User: The target is the bacterial very short patch repair endonuclease.

Target sequence: MVDIHDKKTRSRNMSAIKSTDSKPEKLLRKALFAKGYRFRKNVKTLPGTPDIVLAKYRTCILVHGCFWHMHENCHLFKLPSTRKEFWKAKLLENRSRDMTAQSELLAQGWKVIIVWECSLKGKNKLSLLDVTERLEEFLTVPRVHARALEIR

Starting minibinder sequence: GLKEEVEEYVEELKKILNKTVKELELEAKIDVKGFISEEEVFILLEVKEKHGSFVIRIQLKKEEVEKSKEDVKEAQKEQLILAKRREIRNQ

In silico complex, binder last:
């Protein structure tokens, strides 16, 4: 008797979750601003709409929610048990778009930093000082030595 | 060929960085992987520290591989020195 479109309902709920101005990226922005960095936010004209763009350092920062971006081996990601193939296909499509955006940013001469949600919030978070220091260390690294950093 | 050159690069980098970890007495594990895709060489350096891990992606055009070796080694050694500083602060 149950007329359930759980697959579509969950997809729409996940699509309605705003990734812009989420708490993790707000924490990071505040920390960087307090350290004297200036940047643009949510730059729609760049691939992947980076959450933070530090033009002085030719660097884009993407803050990834662990569920939406399929953070492997992470306690914040679990593939839903109902409509498994639908969710797998949806999340893999998102991962493909993530990879394409990162490749396009790199091709345009940007350095790219990925910061996972779980590194900033929750039980297994890193200290904000450690995260920001690692970011700062990377900002001055020439592209030929390292083009991308992932903090997890 | 390029594949053998990349494998040699990866092994040299792994060896030097693990030596540096030991010399610094840094509580970290280093893994280095390399692969080739569409005329580019990717070196993935994973540093697993006690309280978190970092993955650095080094991305080179194939003509840059040989001439980048020394600079990349030195840059990554400096990163481990900074990691030791963080480790001491967190004690």

Every structure and binding outcome here is a computed prediction, not a measurement.

Real talk: is changing the binder with Arg89Ile bad news for binding?

Model: Yes, predicted binding suffers. Arg89, on the binder's second helix, forms salt bridges with the target's Asp130 and Glu133. Isoleucine has no charge to offer these acids, which probably explains the drop, though the variant cannot be placed reliably on the target. The starting design remains the baseline.

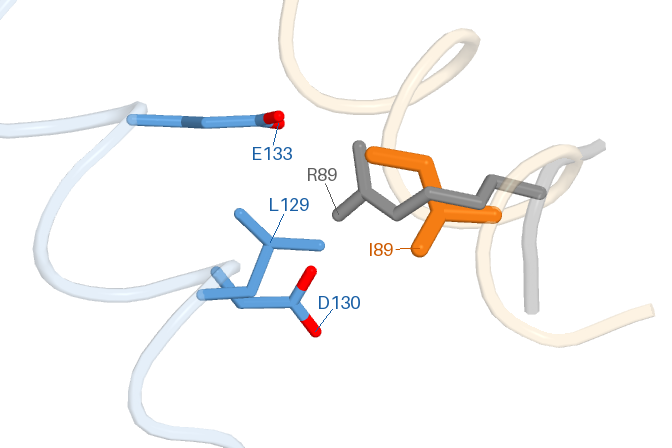
Arg89Ile laid onto the baseline pose near target Asp130 and Glu133, with the old side chain gray, the new one orange and target residues blue. Dashes in these pictures mark polar contacts in a single prediction; the text counts only contacts that most of the models share.

User: Is Glu64Leu an improvement or a regression?

Model: A predicted regression. Glu64, also on the binder's second helix, pairs with the target's Arg147. Leucine cannot keep that salt bridge, a likely cost, although the new binding arrangement is uncertain.

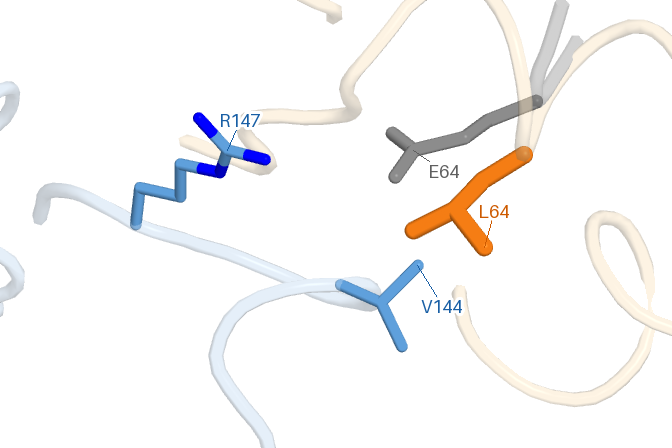
Glu64Leu laid onto the baseline pose near target Val144 and Arg147.

User: With Arg89Tyr, does the binder become less sticky?

Model: Yes, it is modelled as less sticky, with no dependable pose. Tyrosine can form hydrogen bonds but cannot replace the salt bridges to the target's Asp130 and Glu133. Together with isoleucine, it suggests that bulk is no substitute for positive charge here.

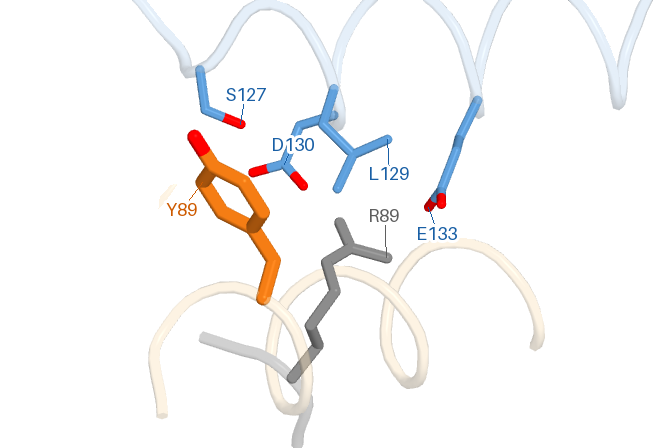
Arg89Tyr laid onto the baseline pose near target Leu129, Asp130 and Glu133.

User: Could His51Lys cost the binder some grip?

Model: No, the predicted grip tightens greatly. His51, in a binder loop, only grazes the target's Leu126. Lysine rests against Asn124 and Leu126 and hydrogen bonds to the backbone of Lys125, so its long, flexible chain seems to suit this target loop. The target's Arg134 also gains a salt bridge with binder Glu49 and packing with binder Arg86. This becomes the baseline.

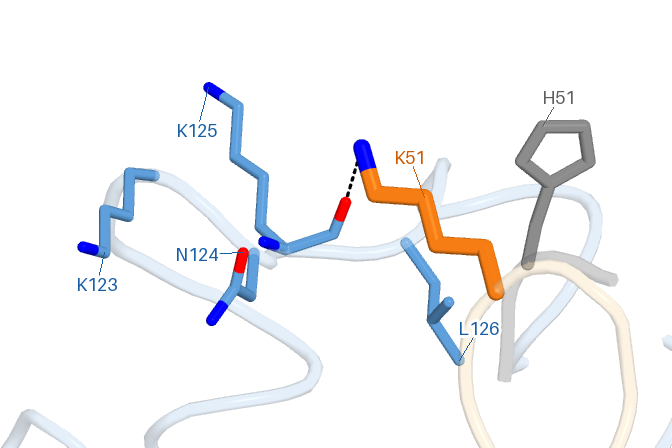
His51Lys beside target Asn124, Lys125 and Leu126.

User: Is Leu82Ile bad news for binding?

Model: Yes, computed binding weakens, so leucine stays. Both side chains lie against the target's Glu137 from the binder's second helix, so the contacts do not explain it. Isoleucine branches close to the backbone and may fit a helix less well.

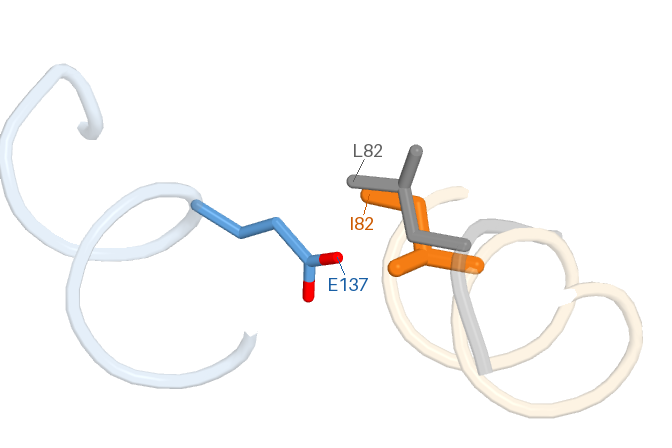
Leu82Ile beside target Glu137.

User: Does Arg86Tyr improve on the baseline or fall behind it?

Model: It falls far behind in the predictions. Arg86, on the binder's second helix, forms a salt bridge with target Glu137 and leans on target Arg134 despite their shared charge. The tyrosine variant has no trustworthy placement, but losing the charge pair is a plausible cause.

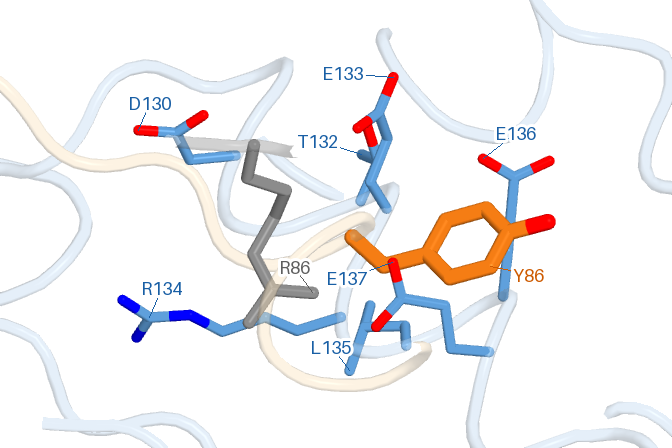
Arg86Tyr laid onto the baseline pose near target Glu133, Arg134 and Glu137.

User: Does Phe54Tyr make the binder less sticky?

Model: No, it is predicted to be about equally sticky. On the binder's third strand, either ring contacts the target's Arg134, Leu149 and Ile151, and the added hydroxyl brings no evident benefit. Binder Arg89 loses its contacts with target Leu129 and Asp130. The baseline keeps phenylalanine.

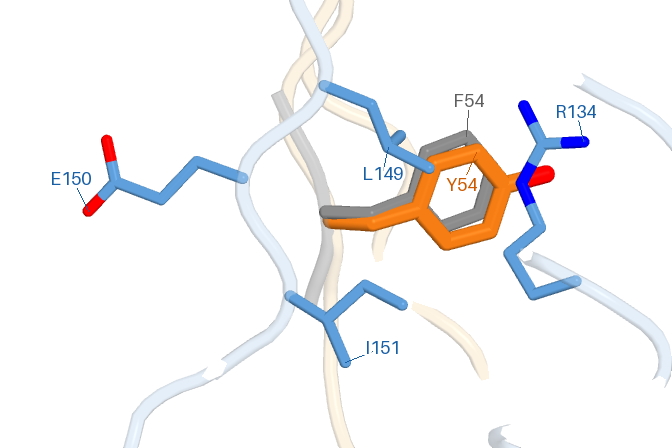
Phe54Tyr beside target Arg134, Leu149 and Ile151.

User: Could Glu49Gly loosen the grip?

Model: Yes, the modelled grip loosens sharply, and the pose becomes uncertain. Glycine removes the salt bridge between the binder's second strand and the target's Arg134. Its flexibility may also unsettle the strand, and this round cannot separate the two effects.

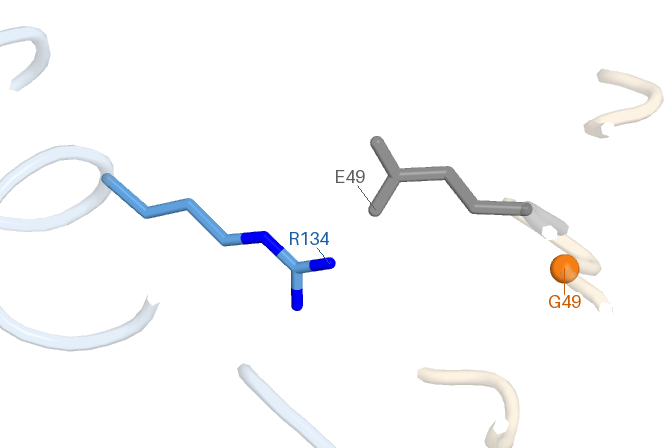
Glu49Gly laid onto the baseline pose near target Arg134.

User: Does Ser53Lys spell trouble for binding?

Model: Yes, predicted binding suffers badly. Both residues link the binder's third strand to target Arg152 through a backbone hydrogen bond, but lysine also presses a positive side chain against that arginine, suggesting repulsion. Binder Arg89 loses touch with target Leu129 and Asp130, though the same loss carries no clear penalty with Phe54Tyr.

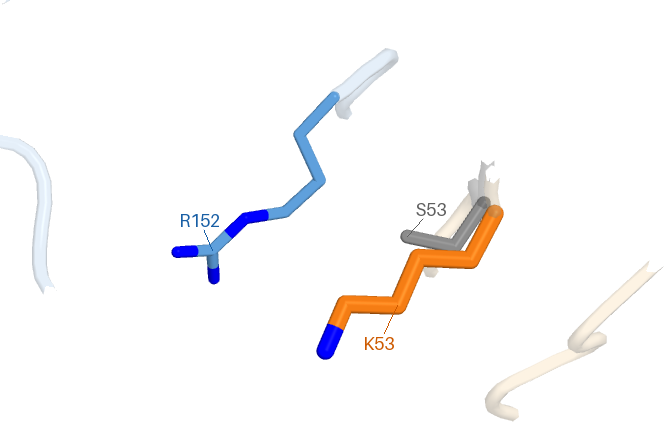
Ser53Lys beside target Arg152.

User: Is Glu38Pro a step forward or back?

Model: A step back in predicted binding. Neither residue in this binder loop keeps a lasting contact with the target, so the interface offers no explanation. Proline might restrict the loop's shape unfavorably.

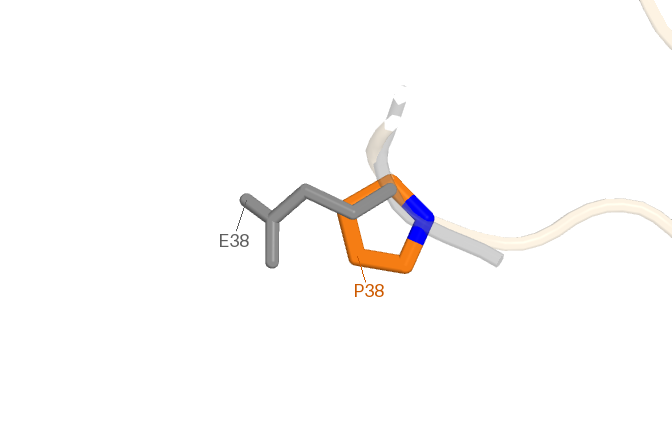
Glu38Pro, with no target residue close enough to draw.

User: With Tyr9Leu, does the binder lose stickiness?

Model: Yes, it is expected to be less sticky. Position 9, on the binder's first helix, has no consistent target contact before or after. However, binder Gln59 loses its backbone hydrogen bond to target Arg147, hinting at an indirect effect through the binder's fold.

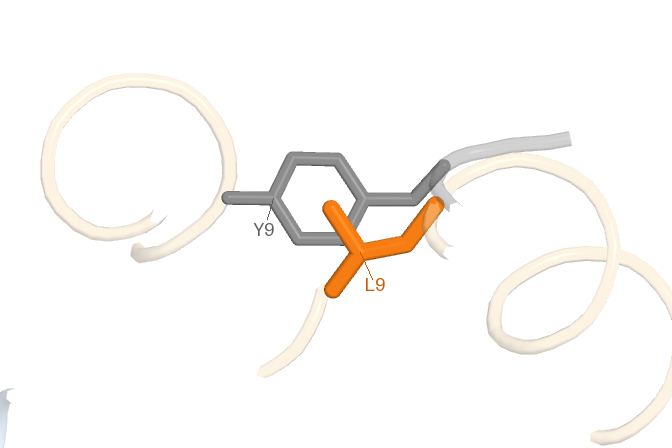
Tyr9Leu, with no target residue near enough to show.

User: Could Ile56Leu cost some grip?

Model: No, the computed grip tightens. Ile56, on the binder's third strand, only brushes the target's Ala146, Ala148 and Leu149. Leucine settles against target Phe138, Ala146 and Leu149, perhaps because branching farther from the backbone fits this nonpolar patch better. Although binder Asp71 stops packing against target His145, the change joins Lys51 in the baseline.

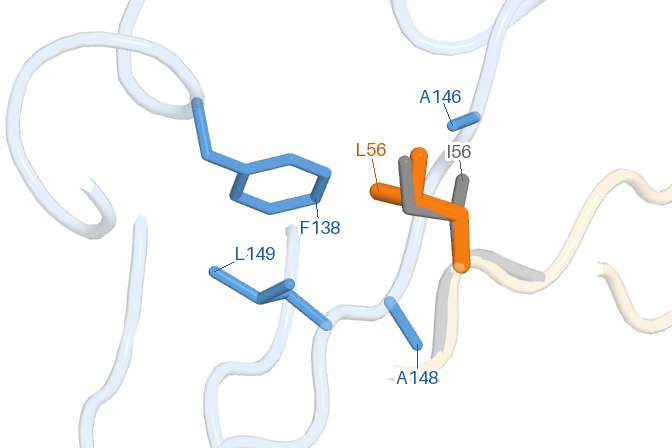
Ile56Leu beside target Phe138, Ala146, Ala148 and Leu149.

User: Is Arg86Glu bad news?

Model: Yes, predicted binding falls steeply, and no reliable pose emerges. The binder's arginine pairs with target Glu137, whereas glutamate would probably repel it. As with tyrosine, the result points to a need for positive charge, even with target Arg134 nearby.

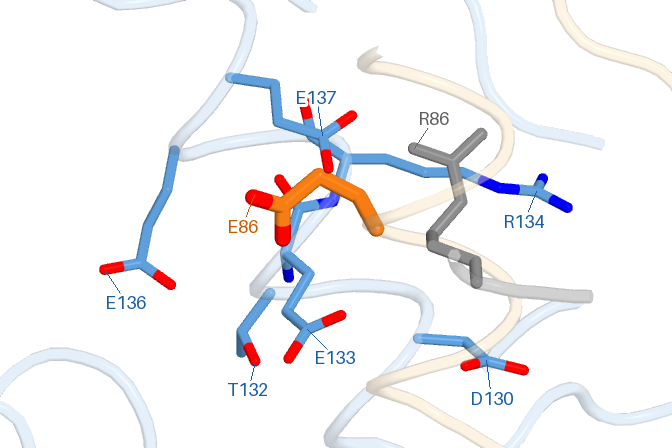
Arg86Glu laid onto the baseline pose near target Glu133, Arg134 and Glu137.

User: Is Glu40Tyr an improvement or a regression?

Model: A predicted improvement, and it enters the baseline. Glu40, in a binder loop, has no stable target contact, and tyrosine only skims the target's Ser103 and Ala107. However, the pose shifts. Binder Val55 and Arg57 gain packing against target Glu150 and Met99, respectively. Binder Lys51 trades its hydrogen bond to target Lys125 for one from its own backbone to target Arg134. Binder Phe54 and Leu56 lose packing against target Arg134 and Phe138, respectively. The benefit may owe more to this rearrangement than to the tyrosine's own contacts.

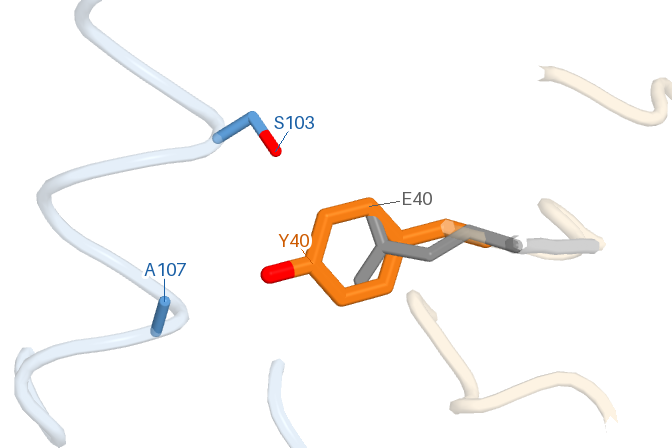
Glu40Tyr near target Ser103 and Ala107, with the old binder laid onto the new pose.

User: Does Gln79His leave the binder less sticky?

Model: No, it is modelled as about equally sticky. Gln79, on the binder's second helix, lightly touches the target's Phe138, Val141 and Leu149. Histidine sits against target Phe138 and hydrogen bonds to target Arg147, while binder Lys51 gains a salt bridge with target Asp130. The extra contacts bring no clear advantage, so glutamine stays.

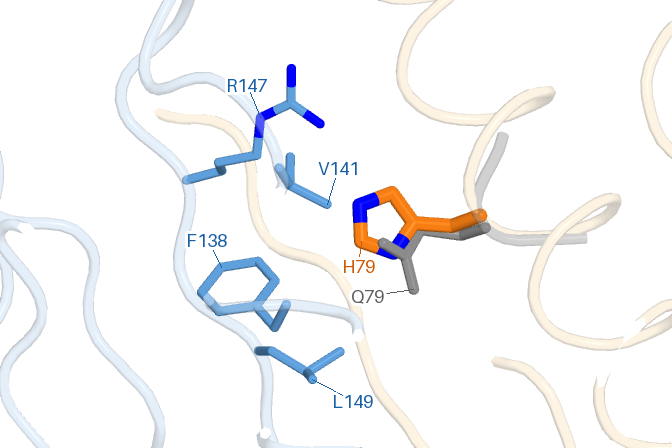
Gln79His beside target Phe138, Val141, Arg147 and Leu149.

User: Could Arg89Gly weaken the grip?

Model: Yes, the predicted grip loosens. Binder Arg89 now pairs with the target's Glu133 and Glu137, and glycine holds neither. Binder Val55 and Arg86 also lose packing against target Glu150 and Glu137, respectively. Lost charge again seems responsible, perhaps along with a less stable helix.

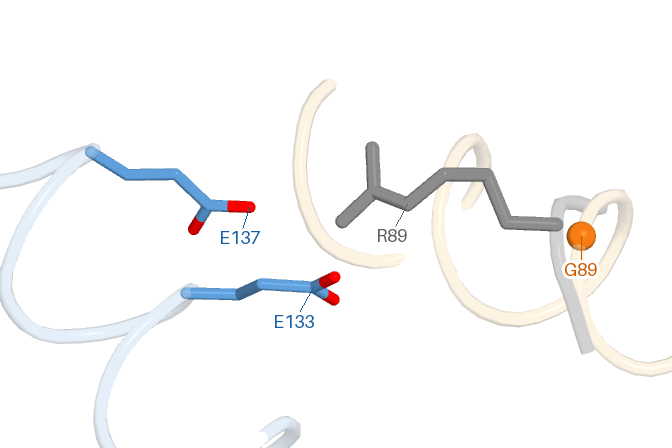
Arg89Gly beside target Glu133 and Glu137.

User: Which design comes out best, and what does this target want from a binder?

Model: The best carries His51Lys, Ile56Leu and Glu40Tyr. It is predicted to bind far better than the start, with a confidently modelled interface.

Final sequence: GLKEEVEEYVEELKKILNKTVKELELEAKIDVKGFISEEYVFILLEVKEKKGSFVLRIQLKKEEVEKSKEDVKEAQKEQLILAKRREIRNQ

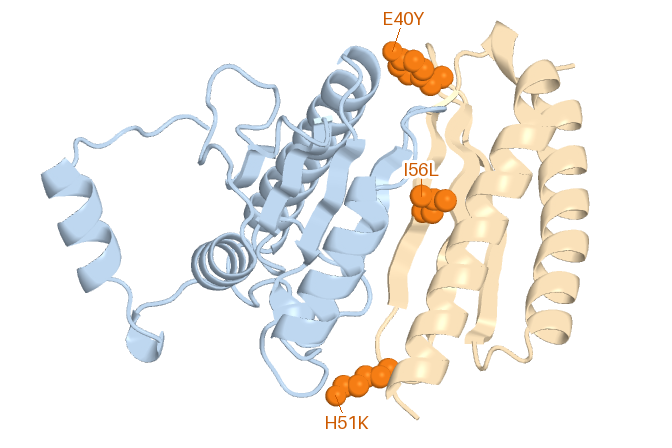
The whole final complex, with the target pale blue, the binder pale orange and side chains that differ from the start as orange spheres.

The predictions favor a binder strand whose backbone pairs with the target's: Ser53 with target Arg152, Val55 with target Glu150, Arg57 with target Ala148, and Gln59 with target Ala146. Along that binder strand, either phenylalanine or tyrosine serves at 54, and leucine is preferred to isoleucine at 56.

Around it, they favor complementary charges, with binder Glu49 facing target Arg134, and binder Arg86 and Arg89 facing the acidic patch of target Glu133 and Glu137. They also favor leucine at binder position 82 and, in the loops, a long lysine at 51 against target Leu126 and tyrosine at 40, whose effect appears indirect.

They argue against removing the binder's charges at 49, 64, 86 or 89, or placing lysine at 53 beside target Arg152. Proline at 38 and leucine at 9 are disfavored too, so even positions away from the interface need care.